Designing a minibinder against an Aquabacterium antirestriction protein

How do you cover a greasy patch when charged groups run through and around it? That was the problem posed by this site on an antirestriction protein from Aquabacterium, where leucine, isoleucine, methionine and aromatic side chains lie among glutamates, arginines and a glycine-rich loop.

The target sequence: MQDTVEQGQPMATLNPEAWHATHVPEERRLAMLPKLFGERLMIRGEHAVYNFMSAMCSAYGGGFWDYYELANGAVYMVPTGAENFELKWHGNGYEGRVSAHAAGIIVTLCALSEMSFHDRTDTCAENYHKLREVLVVHPEGSQIYLATD

The starting binder, a helical protein of 63 residues: MLTEEERQEEYEIAQELVQKAAQNPHVDFSAELEELQEIYEEIVNEEADPDVIERLKRISEKI

The predicted pose of the binder on its target:
Amino acid sequence: MQDTVEQGQPMATLNPEAWHATHVPEERRLAMLPKLFGERLMIRGEHAVYNFMSAMCSAYGGGFWDYYELANGAVYMVPTGAENFELKWHGNGYEGRVSAHAAGIIVTLCALSEMSFHDRTDTCAENYHKLREVLVVHPEGSQIYLATD
Amino acid sequence: MLTEEERQEEYEIAQELVQKAAQNPHVDFSAELEELQEIYEEIVNEEADPDVIERLKRISEKI
Repeated sequence: MQDTVEQGQPMATLNPEAWHATHVPEERRLAMLPKLFGERLMIRGEHAVYNFMSAMCSAYGGGFWDYYELANGAVYMVPTGAENFELKWHGNGYEGRVSAHAAGIIVTLCALSEMSFHDRTDTCAENYHKLREVLVVHPEGSQIYLATD
Repeated sequence: MLTEEERQEEYEIAQELVQKAAQNPHVDFSAELEELQEIYEEIVNEEADPDVIERLKRISEKI
């Protein structure tokens, strides 16, 4: 008798407190894009997040996104349309199934990296490095590393 | 003058339009995204006035 789950054990809904992330309530949503990308890159940054999500996940069709803040002040976006996403990234060959939070962290990191080339300040680069620190504590840290390497 | 609730609602409409634009990456929505950026700046800085909803409707027709 096989002792391991053979297939399809759903990714547990991960408790964001495990990596010190707090849900951003509705009244604070307006402050998140300026904090994450800087005021001049709000739309381009947000648009990049959605583009990376679509490029990495063929099943992604839009939907509502939440914001989360880490204890170190980093912000990331989280797609709420499913608990898990199958990602396939042509940029580095990564393939994997991850939680909504891991998917959100992955595409937020990619967007911050891209926006840093357009940013006249240090905002996107600093936020990238703060968010990347999550790899140390996130249960899916290895998957996030492989997707963003 | 927009209430806080109106600012949040219009901000969410703008986010939905950004998502819709991202779903059509082969179409050049640069002008529409630039206008959405202006709206975001006005909302974030509490400088938006009631005509934001009409501007969002016009953008929605193009996206």

Nothing was measured in a lab: every structure and outcome here was a computed prediction. Each candidate was built on the best design so far and compared with it. Substitutions always refer to the binder.

With Q15F+Q23S, both in the first helix, the predicted grip on the target neither tightened nor loosened. Binder Q15 had hydrogen-bonded to target R29, E46 and Y67; phenylalanine instead lay against target E46, W65, Y67 and M77. Serine gave up a bond to the backbone of target G61, while binder E12 gained a salt bridge to target R29. Gains and losses may have balanced, and the starting design stayed.

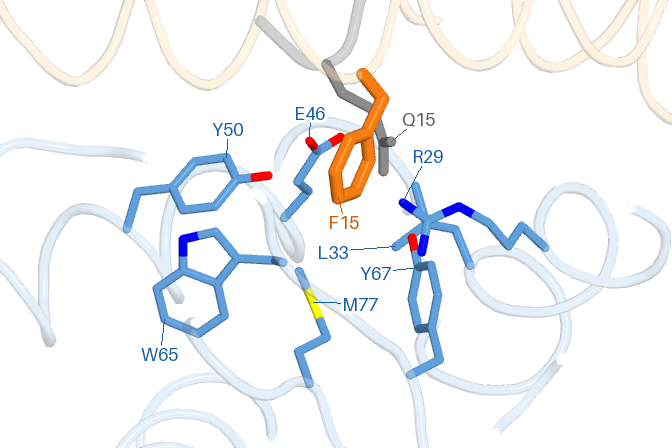
Q15F among target R29, E46, W65, Y67 and M77, with the old side chain gray, the new one orange and target residues blue. Throughout, dashed lines are the polar contacts of just the one model drawn; a bond that most other predictions lack is treated as absent in the text.

L36Y+Q37F, placed in the second helix, shifted predicted binding very unfavorably. Both original residues had rested on target I43, and binder Q37 had bonded to the backbone of target E39 and I43. The variant could not be placed reliably. Perhaps two rings were too bulky, and phenylalanine has no amide to offer that backbone.

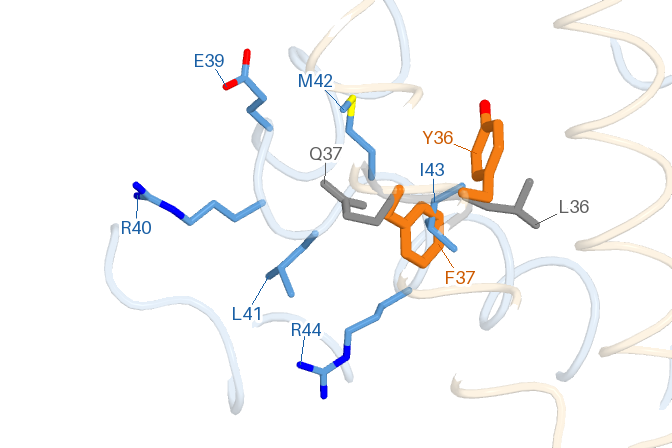
L36Y+Q37F laid onto the earlier pose, beside target E39, M42 and I43.

L36I+V44T was predicted to bind far more loosely. Isoleucine still met target I43, but threonine, late in the second helix, lost valine's contact with target P34 and M42 and only grazed target E39. Binder Q15 also lost bonds to target R29 and E46. A hydroxyl may suit that nonpolar patch poorly, though either substitution could have been responsible.

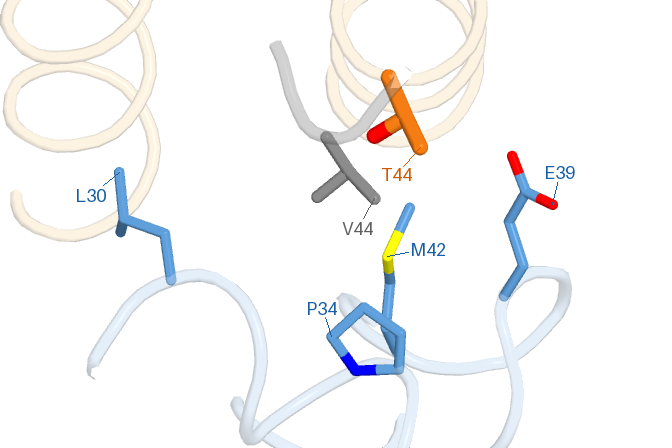
V44T with target L30, P34, E39 and M42.

With E4F+Q19K, recognition of the target was expected to continue about as before. Near the start of the first helix, phenylalanine settled against target E27 and L30, which glutamate had hardly reached. Lysine reproduced glutamine's contact with target Y50 and its bond to the backbone of target G63, plausibly because both are long with a donor at the tip. Neither substitution was kept.

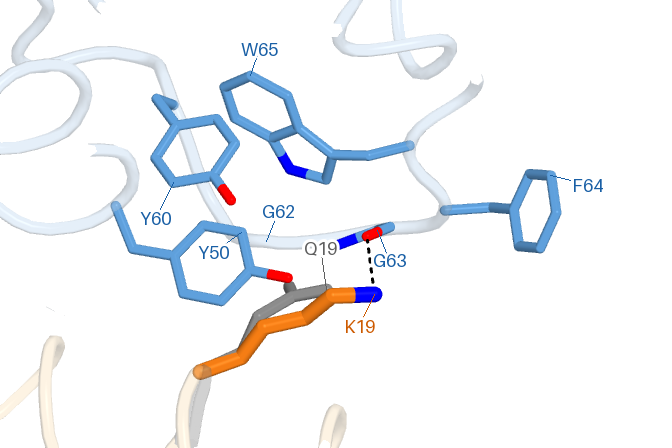
Q19K with target Y50, G62, G63 and W65.

With Q15N+L36H, the binder's modelled hold loosened greatly. The shorter asparagine lost the bonds to target R29, E46 and Y67 and lay on target L30, while histidine remained against target I43. The whole binder shifted, bringing its R7 and Y11 to target E39. Reduced reach at one position or added polarity at the other may have unseated it.

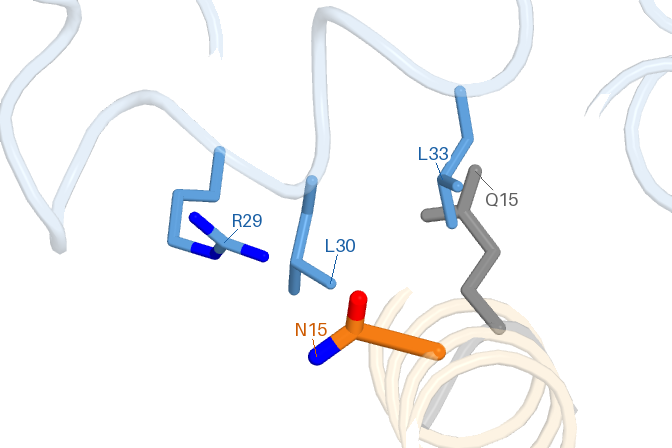
Q15N near target R29, L30 and L33, with the old binder laid onto the new pose.

The computed grip of the E12D+I43Y variant loosened. Aspartate withdrew a negative charge on the first helix from beside target E26, which sounds helpful, and tyrosine on the second still met target L30. But binder Q15 lost contact with target E46, and binder Q8 its bond to the backbone of target E26. The larger ring may have nudged the first helix out of place.

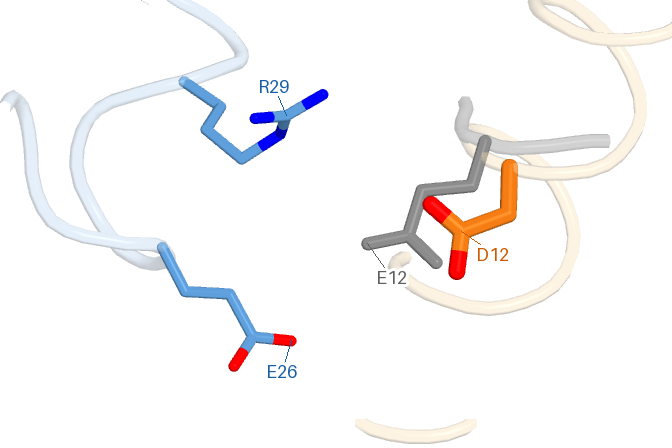
E12D with target E26 and R29.

V18L+Q23T, in the first helix, shifted predicted binding unfavorably. Leucine touched the same target residues as valine: I43, E46, H47 and Y50. Threonine lost the bond to target G61, and binder Y40 its bond to target E46. Since the G61 bond had been lost before without evident cost, crowding by leucine seemed the likelier explanation.

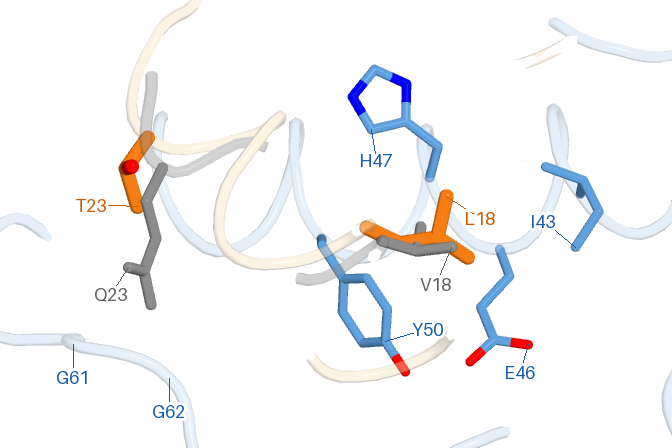
V18L+Q23T with target I43, E46, H47, Y50 and G61.

Q15N+A22R was predicted to bind much more loosely. No dependable pose emerged, so the new contacts were unknown. Asparagine may again have fallen short of target E46 and Y67, or arginine may have been too large where binder A22 had sat against target Y50.

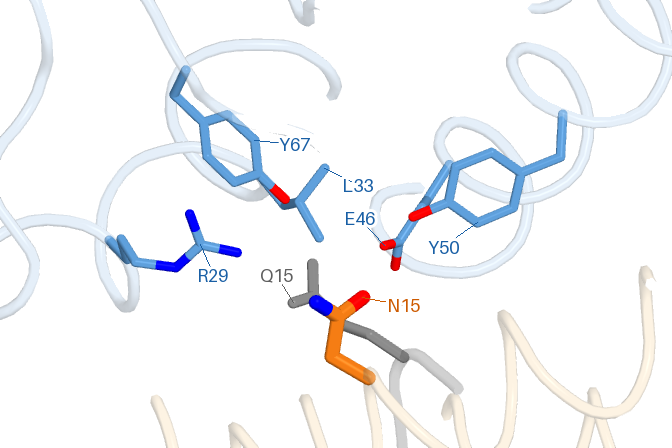
Q15N with target R29, E46, Y50 and Y67.

With E4L+Q37N, predicted recognition improved. Leucine only brushed target L30, much as glutamate had. Asparagine kept glutamine's bonds to the backbone of target E39 and I43 and added one to that of target M42. The shorter amide may have fitted this loop-to-helix junction better, although it was never tested alone. Bonds to target R29 and G61 disappeared, yet this became the best design so far.

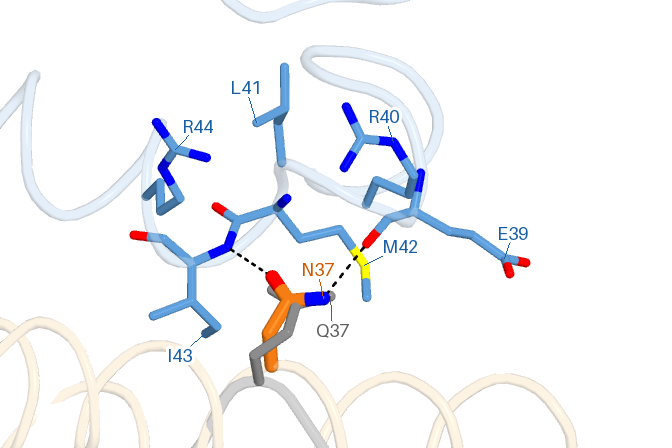
Q37N with target E39, M42 and I43.

With L36F+Y40F, the modelled hold loosened sharply. Binder Y40, in the second helix, had bonded to the backbone of target L30 and touched target L30, L33, M42 and I43. Phenylalanine there retained only target L33. Binder F36 stayed on target I43, but the pose moved, perhaps through that added bulk or the missing hydroxyl.

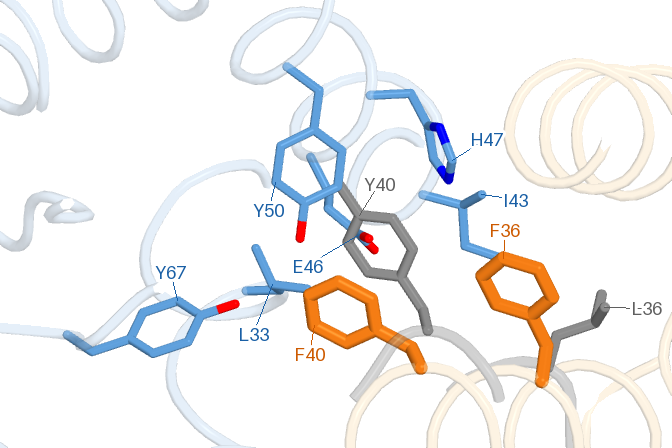
L36F+Y40F near target L33, I43 and E46, with the old binder laid onto the new pose.

The predicted grip of the Q8L+Y11G variant tightened. In the first helix, leucine lay against target E26 and L30, which glutamine had only skimmed. Glycine surrendered tyrosine's bond to target Y67 and most of its contact with target L30, and binder E12 no longer sat near target E26. Better nonpolar contact, less repulsion or relief of crowding could each have helped. Both substitutions joined the best design so far.

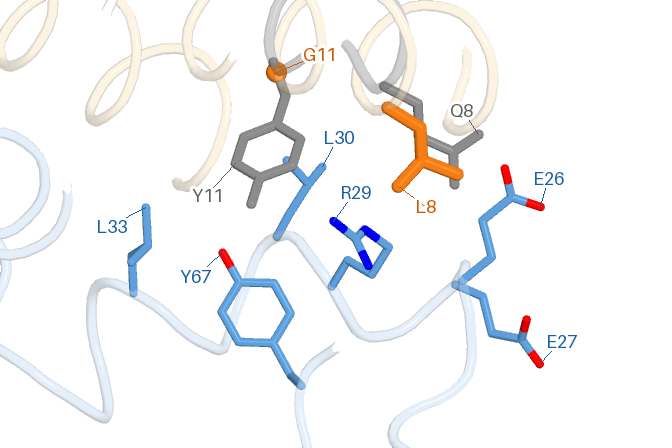
Q8L+Y11G with target E26, L30 and Y67.

L33H+I43T, in the second helix, shifted computed binding very unfavorably. Binder L33 had covered target I43 and H47, and binder I43 had covered target L30. The variant found no reliable placement, possibly because two hydrophobic contacts became more polar at once.

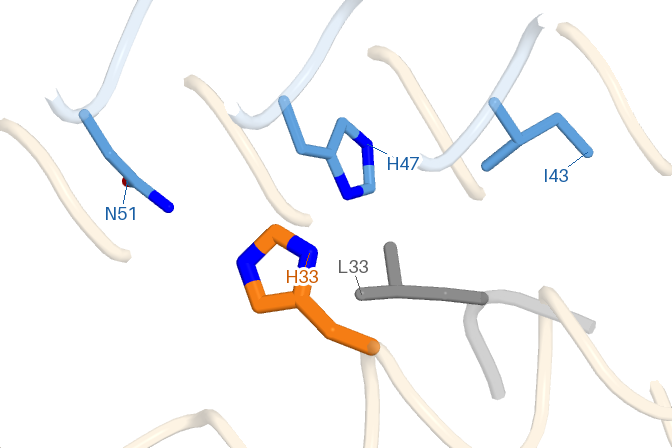
L33H with target I43, H47 and N51.

Q19T+A21Y was predicted to bind far more loosely. Late in the first helix, threonine lost glutamine's contacts with target Y50 and G63, perhaps for lack of reach. Tyrosine found no lasting partner where alanine had grazed target H47. Binder Q15 also came away from target E46 and Y67, suggesting a disturbance along the helix.

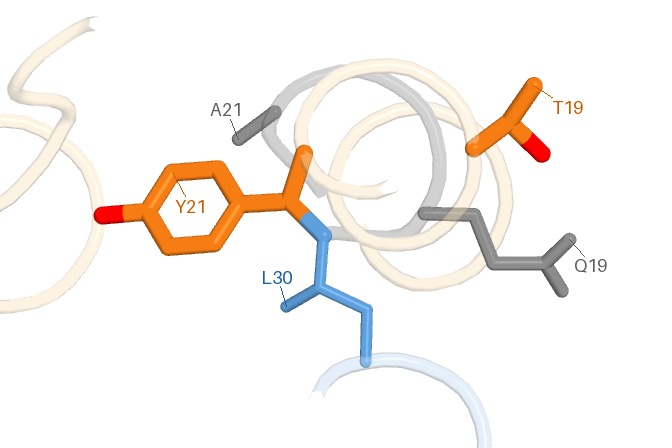
Q19T+A21Y and target L30, with the old binder laid onto the new pose.

With R7K+L33Y, recognition was expected to deteriorate severely. Lysine, early in the first helix, scarcely reached target L30, on which arginine had rested. Tyrosine kept leucine's partners and added a bond to target H47, but binder Q15 and N37 lost their bonds to target E46 and M42, respectively. Accommodating the ring may have cost more than its bond repaid, though lysine could share the blame.

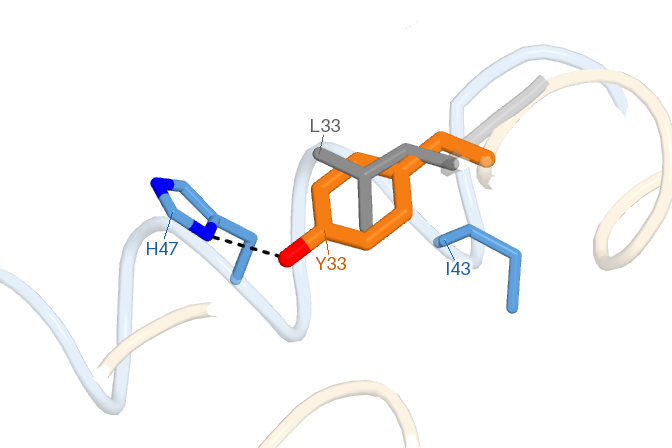
L33Y with target I43 and H47.

With A21G+N37P, the predicted hold loosened drastically, and the pose became uncertain. Binder A21 had hardly touched target H47, but proline cannot replace asparagine's bonds to the backbone of target E39, M42 and I43. Glycine and proline also tend to destabilize helices, so both helices may have suffered.

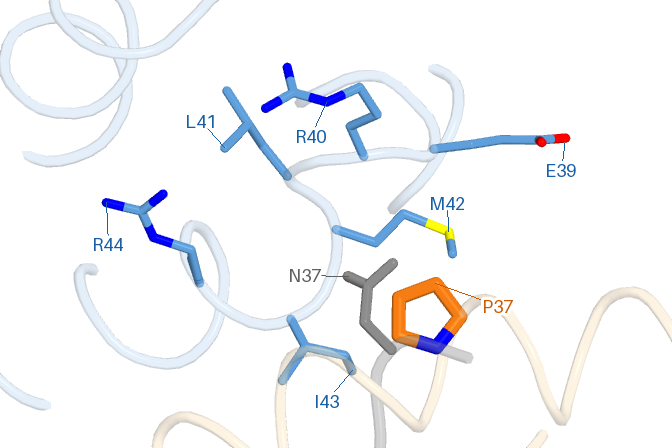
N37P laid onto the earlier pose, beside target E39, M42 and I43.

The computed grip of the Q15R+E47T variant stayed about the same. Arginine lost glutamine's bonds to target E46 and Y67 but lay against target L33 and E46, near the like charge of target R29. A new salt bridge from binder E12 to that R29 may have compensated. Binder position 47, in a loop, made no stable contact either way. Neither substitution was kept.

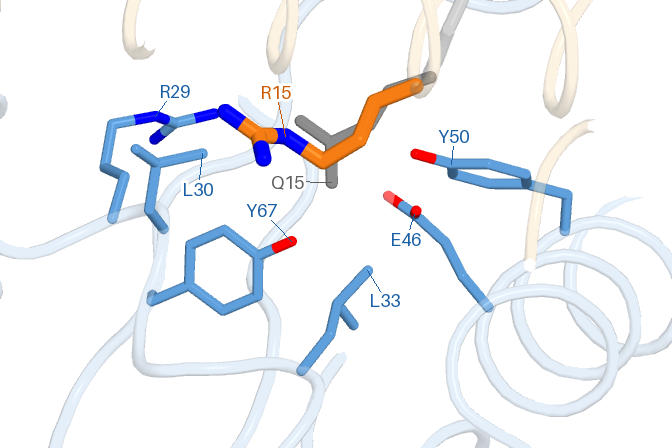
Q15R with target R29, L33, E46 and Y67.

The best design overall carried E4L+Q8L+Y11G+Q37N and was predicted, with a confidently modelled interface, to bind far better than the start.

Its sequence: MLTLEERLEEGEIAQELVQKAAQNPHVDFSAELEELNEIYEEIVNEEADPDVIERLKRISEKI

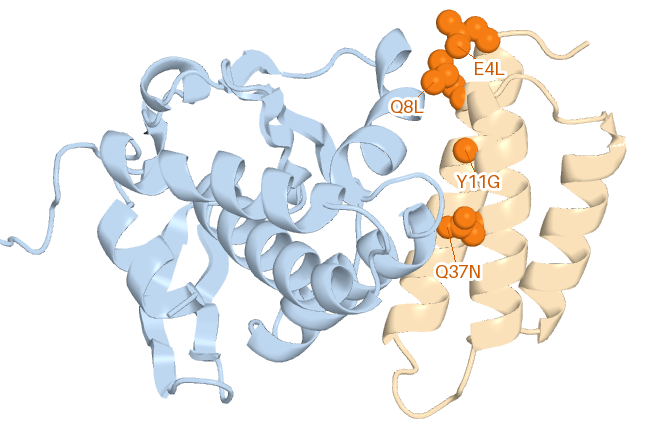
The final complex, with the target pale blue, the binder pale orange and side chains that differ from the start as orange spheres.

So what did this target want? The predictions favored nonpolar cover of modest size: binder V18, L33 and L36 around target I43, binder A22 on target Y50, and binder L8, I43 and V44, helped by R7, around target L30. Binder Y40 spanned the two patches. They also favored well-placed polar groups: asparagine at binder position 37 for the target backbone, and a long donor, glutamine or lysine, at 19. Binder position 15 accepted glutamine, phenylalanine or arginine, all of which reached target E46, while 11 needed no ring when 8 was leucine.

The predictions disfavored asparagine at binder position 15, phenylalanine or proline at 37, every replacement tried at 33, 36 and 43, and generally extra bulk or polarity at the small hydrophobic contacts. Because substitutions came in pairs, each of these preferences remains an inference.